# Shaping a minibinder against a nematode MSP domain

The target is an MSP domain-containing protein from Strongyloidea, possibly a single domain of it: MDGVVCFQNPRLPLLIKSGVTRHWMSNLSDRALNYKLTLENPDSCFSIDPGQISGEIPAHGHISIIITRKPGVGKEDKLTIEYTGELTGKTVVRMVPVA

The starting binder has 94 residues: NFIDRAERLLERFERFMARNPSDESLVRRARRLLDRLERLLPRDEEEYFQIYQLVRNMRYRMRKYRNDPEKIRRAIDYFAEILNEMLEDARAEQ

In silico complex, binder last:
Amino acid sequence: MDGVVCFQNPRLPLLIKSGVTRHWMSNLSDRALNYKLTLENPDSCFSIDPGQISGEIPAHGHISIIITRKPGVGKEDKLTIEYTGELTGKTVVRMVPVA
Amino acid sequence: NFIDRAERLLERFERFMARNPSDESLVRRARRLLDRLERLLPRDEEEYFQIYQLVRNMRYRMRKYRNDPEKIRRAIDYFAEILNEMLEDARAEQ
């Protein structure tokens, strides 16, 4: 079941300004799940706090994901949220650099 | 100051939620909170991009789930929790 672990809306991109920002990832289900985050581009201008690349997200809970964006114009990337447990699925979200 | 005004609005809304209002009252009050926040949000301020996005997403969810009281209550609870955390971040950056 896709889209169960997502940011604010699975159909909207993450708009990410330069520097270090927090982005809230939520588990919309009644089940605690394990998650793993993967960036599509190995040379991405974005990086995720290494301690948050994988972990557990409680039922109806959220995690403040720390994303660092390199200085400069930046290029879009895609973030895949894979989750497992009593539910299995994934969410793919565009990461869009802004100003 | 937007942050001061938004924090007061959220505190009042949280006190309202603590009284266990009916679904209809909760939705009406949440819609009014969204209206006020959107009016107060500074336009063209990158600092508040996430808060603006949260408000727009919450309006979408309230319309999508308007016939599902359980989902709309969860969406409202989520909105209040995340807005509080976003306001904490915005204040820390002042």

Binder helices 3 and 4 lie against the target's strands and loops. Helix 3 hydrogen-bonds to the target backbone at Gln8, Pro13 and Arg22, while helix 4 covers target Trp24, His60 and His62 and forms salt bridges with target Arg22 and Asp30.

All structures and binding effects here are computed, not measured. Each candidate edits the current lead, the best binder so far.

## Helix 4 and the target's strands

The first candidate is Met86Tyr+Asp89Asn. Binder Met86 rests on target Trp24, and Asp89 pairs with target Arg22. If these edits are made, the binder is predicted to bind worse. No reliable pose emerges; added bulk or lost charge could be responsible.

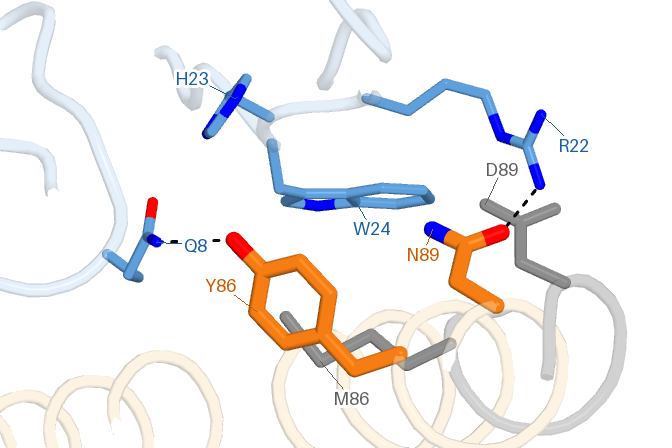
Met86Tyr+Asp89Asn near target Arg22 and Trp24, with old side chains gray, new ones orange and target residues blue. Dashes in these pictures mark polar contacts in a single prediction; only those that persist from model to model count as bonds in the text.

Glu81Met replaces a residue that only grazes target His62. Introduced into the binder, it compromises the predicted affinity. The binding mode becomes uncertain, which so marginal a contact does not explain.

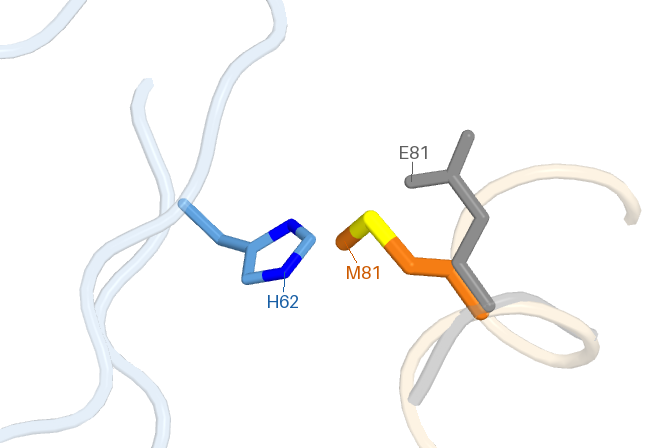
Glu81Met, overlaid on the lead's pose, beside target His62.

Glu85Tyr changes a side chain that lies against target Trp24 and hydrogen-bonds to it. This form is predicted to perform worse than the current lead. It has no dependable pose, perhaps because tyrosine cannot reproduce the carboxylate's hydrogen bonding.

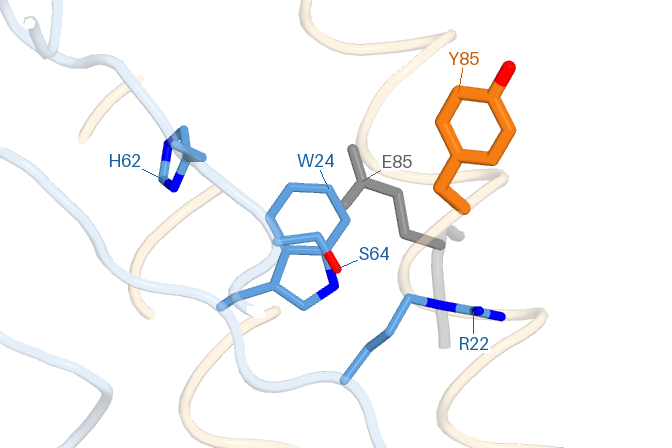
Glu85Tyr with target Arg22, Trp24 and His62.

Tyr78Met alters a position with no stable target contact. With this edit, the binder is expected to bind far better. Met78 settles against target Ser26 and His60, and binder Gln53 gains contact with target Asn9. A flexible, unbranched chain probably fits where the rigid ring cannot. This candidate becomes the lead.

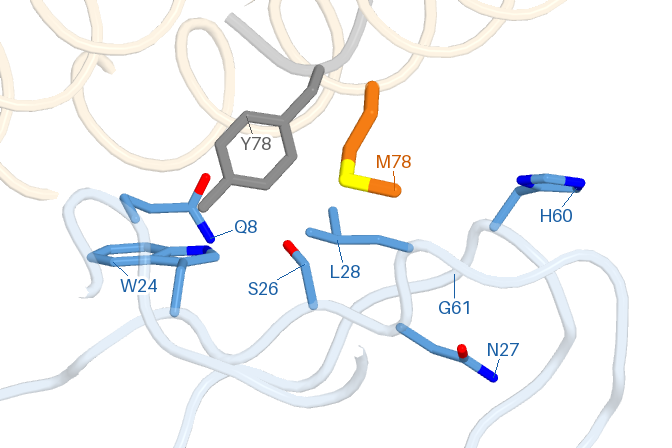
Tyr78Met with target Ser26, Leu28 and His60.

Lys71Met also replaces a residue without a steady partner. The modelled affinity falls. Met71 reaches target His60, and binder Tyr60 gains a hydrogen bond to target Asp2, so the contacts leave the decline unexplained.

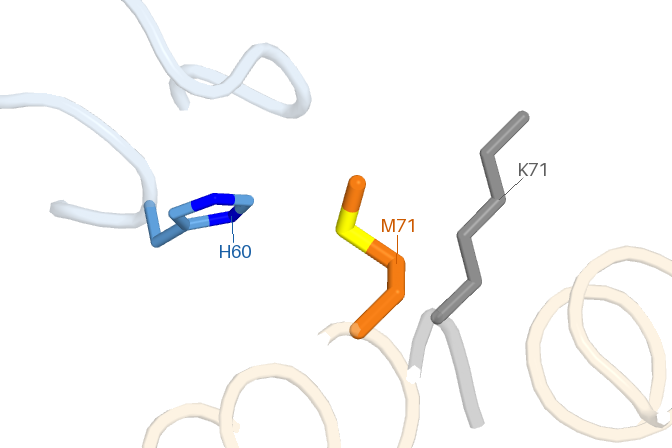
Lys71Met beside target His60.

## Across both contact helices

Next comes Arg61Phe+Ile82Asn+Glu85Val+Asp89Glu. Binder Arg61 touches target Leu28, and Asp89 pairs with target Arg22. Binder Ile82 and Glu85 cover target Trp24 and His62, with Glu85 hydrogen-bonding to both. This form is computed to perform far worse than the current lead, and cannot be placed reliably. Disrupted contacts with the two rings are a plausible cause, though no edit is isolated.

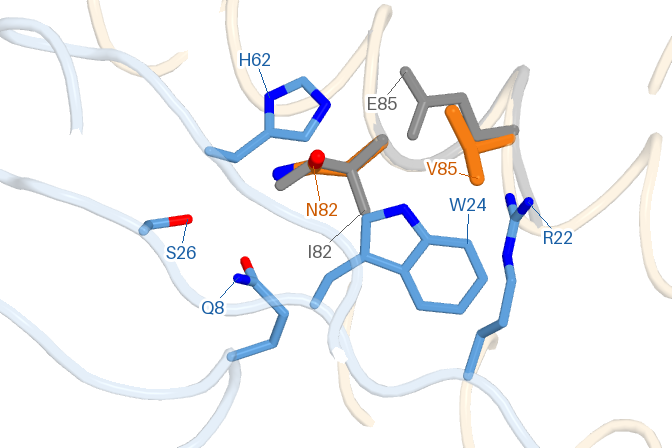
Ile82Asn+Glu85Val, overlaid on the lead's pose, with target Trp24 and His62.

In Glu47Met+Phe49Leu+Gln50Asp+Met78Leu, the original Glu47 brushes target Lys17, Phe49 meets target Leu15, and Met78 covers target Ser26 and His60. Binder Gln50 touches target Trp24 and hydrogen-bonds to the target's Arg22 backbone. If all four edits are made, predicted binding is far worse. Positions 47 and 49 keep their contacts, but Asp50 disengages and Leu78 shifts to target His62. Binder Gln53 and Glu85 lose packing against target Asn9 and His62, respectively. Shorter reach at positions 50 and 78 may be to blame.

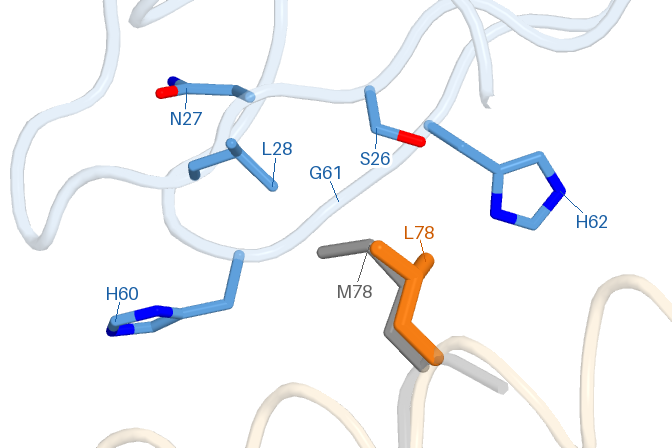
Met78Leu with target Ser26, His60 and His62.

Arg74Ser removes a salt bridge to target Asp30, along with packing and a hydrogen bond to target His60. Predicted affinity is severely compromised. No clear pose remains, and serine is probably too short to reach either partner.

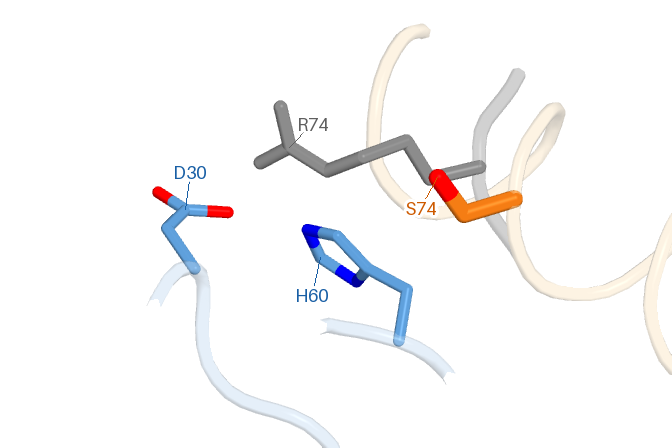
Arg74Ser with target Asp30 and His60.

Leu54Phe+Asn57Gly+Lys71Met+Arg74His changes that arginine, the unengaged Lys71 and two residues touching target Gln8. Binder Asn57 also hydrogen-bonds to that glutamine's backbone and contacts target Asn9. This form is predicted to outperform the current lead, and all four edits are carried forward.

Phe54 lies against target Gln8, Met71 against target Leu28 and His74 against target His60, while Gly57 hardly meets the target. Binder Gln50 gains a hydrogen bond to target His23 but leaves target Trp24. Binder Gln53 trades packing on target Asn9 for target Leu15 and bonds to the target's Pro13 backbone. Helix 3 may have reseated, but no single edit can take credit. The salt bridge to target Asp30 appears dispensable here, and Lys71Met, unfavorable alone, is accommodated.

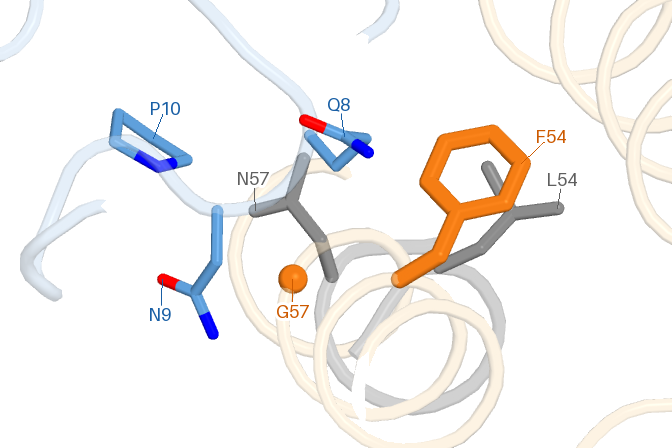
Leu54Phe+Asn57Gly with target Gln8, Asn9 and Pro10.

## The rim and neighboring positions

Glu81Met is tried in this new background, where Glu81 still just skims target His62. With the edit, the binder is expected to bind far worse. The pose is again unresolved, and direct contacts offer no explanation.

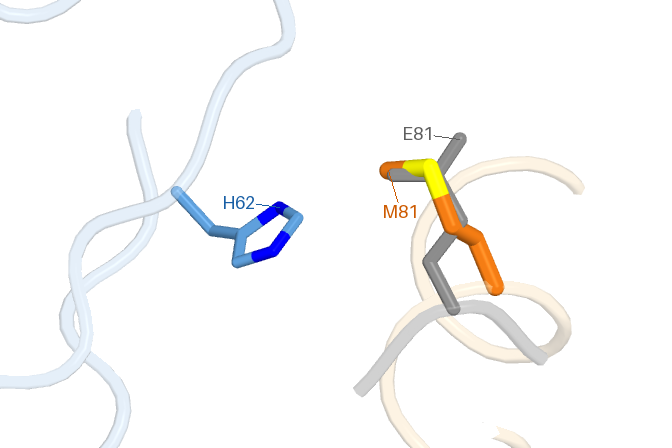
Glu81Met beside target His62.

Arg5Gln+Arg56Gln removes two positive charges. Binder Arg5, on helix 1, has no lasting target contact, and Arg56 grazes target Asn9. Together the edits improve the computed affinity, giving a new lead. The glutamines add no contacts, but binder Tyr60 gains a hydrogen bond to target Asp2, and binder Arg63 no longer sits close to target Arg11. Reduced charge repulsion may explain the gain.

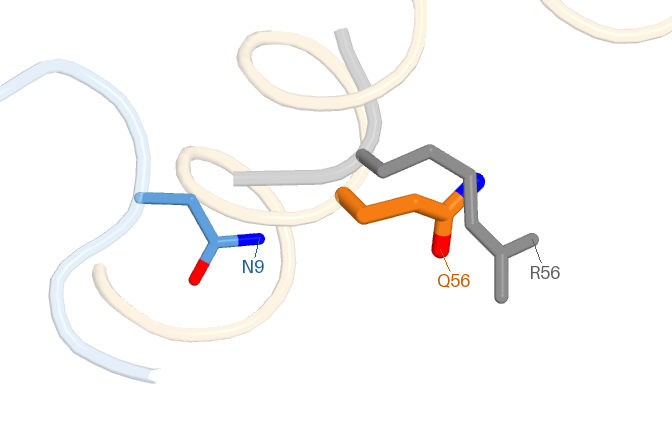
Arg56Gln beside target Asn9.

Arg61Asn+Glu81Gly changes an arginine that touches target Leu28 and hydrogen-bonds to the target's Phe7 backbone, plus the glutamate near target His62. This form is predicted to perform worse than the current lead. Asn61 only brushes target Pro10 and Leu28, and Gly81 has no steady partner. Binder Met78 gains target Gly61, but Tyr60 loses packing against target Asp2. Losing arginine's reach may matter, as may glycine's tendency to loosen helices.

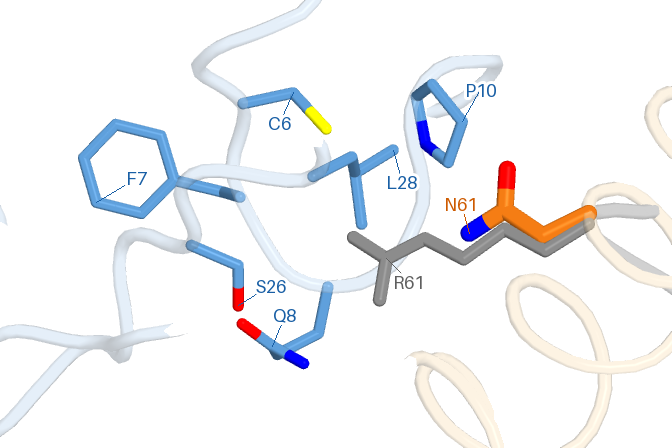
Arg61Asn with target Phe7, Pro10 and Leu28.

Met78Val shortens the side chain lying on target Ser26 and His60. If it is made, modelled binding is far weaker. Val78 scarcely reaches those residues or target His62, supporting the inference that this site suits a long, unbranched chain.

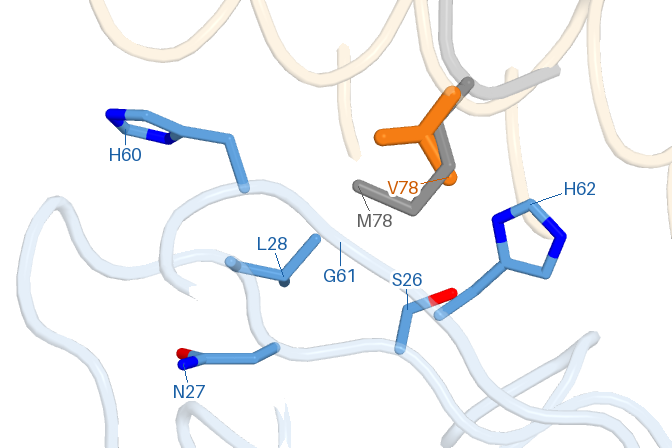
Met78Val with target Ser26, His60 and His62.

## Charged and polar contacts

In Asp77Asn+Glu93Arg, the original Asp77 has no stable target contact, while Glu93 forms a salt bridge with target Lys17. Predicted affinity is roughly conserved, and the lead is unchanged. Asn77 stays unengaged, and Arg93 hydrogen-bonds to the target's Val20 backbone, perhaps offsetting the lost bridge.

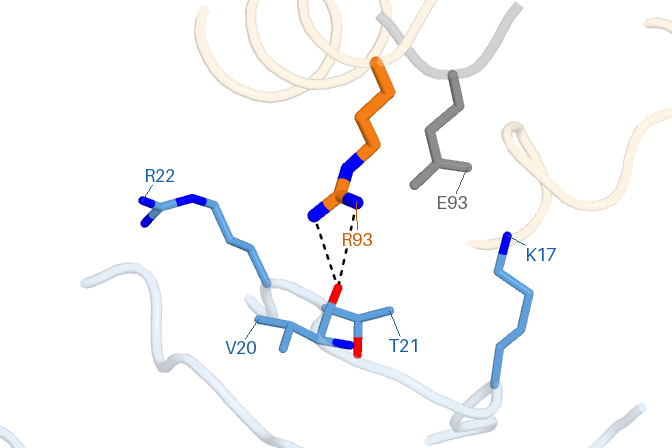
Glu93Arg with target Lys17 and Val20.

Tyr60Phe+Glu85Arg edits both helices. Binder Tyr60 hydrogen-bonds to target Asp2 and lies along target Pro10 and Arg11. Binder Glu85 now pairs with target Arg22 and hydrogen-bonds to target Trp24 and His62. This form is computed to perform far worse than the current lead, with no trustworthy pose. Phenylalanine lacks the bonding hydroxyl, and Arg85 probably repels target Arg22; either could contribute.

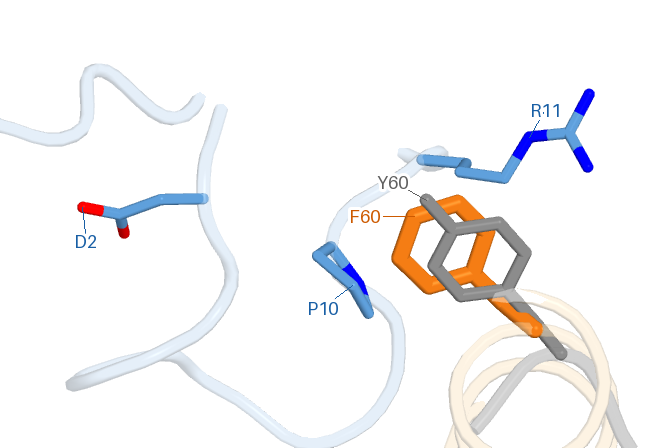
Tyr60Phe with target Asp2, Pro10 and Arg11.

Gly57Leu+Glu85Trp replaces the same glutamate and the glycine that skims target Gln8 and Asn9. With both edits, the binder is expected to bind far worse. No convincing pose is found. Tryptophan cannot form the salt bridge, and leucine may crowd the target loop.

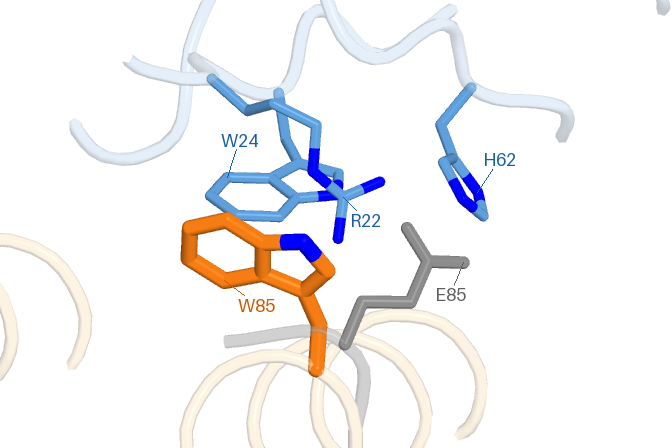
Glu85Trp, overlaid on the lead's pose, with target Arg22, Trp24 and His62.

## The interface as a whole

The best design carries Arg5Gln+Leu54Phe+Arg56Gln+Asn57Gly+Lys71Met+Arg74His+Tyr78Met. Its interface is modelled with confidence, and it is predicted to bind far better than the starting binder.

Its sequence is: NFIDQAERLLERFERFMARNPSDESLVRRARRLLDRLERLLPRDEEEYFQIYQFVQGMRYRMRKYRNDPEMIRHAIDMFAEILNEMLEDARAEQ

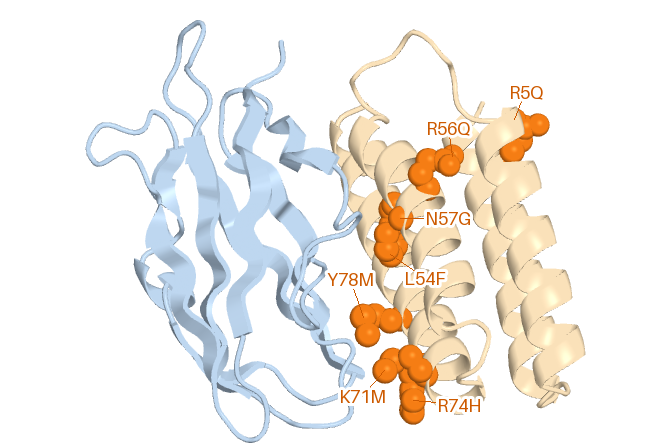
The final complex, with the target pale blue, the binder pale orange and changed side chains as orange spheres.

On binder helix 4, the predictions favor a long, flexible Met78 against target Ser26 and His60, with position 74 large enough to reach that histidine too. Around target Trp24, they favor keeping hydrophobic Ile82 and Met86, with acidic Glu85 and Asp89 facing target Arg22.

On binder helix 3, the favored design uses Gln50, Gln53 and Arg61 to hydrogen-bond to the target backbone, and Tyr60 to reach target Asp2. Binder Phe54, Gly57, Met71 and His74 are supported only as a group, and neutral Gln5 and Gln56 as a pair. Position 93 appears to tolerate charge reversal.

The predictions argue against shorter, branched residues at binder position 78, serine at 74 and loss of the carboxylate at 85. They also disfavor replacing binder Glu81, although it hardly touches the target.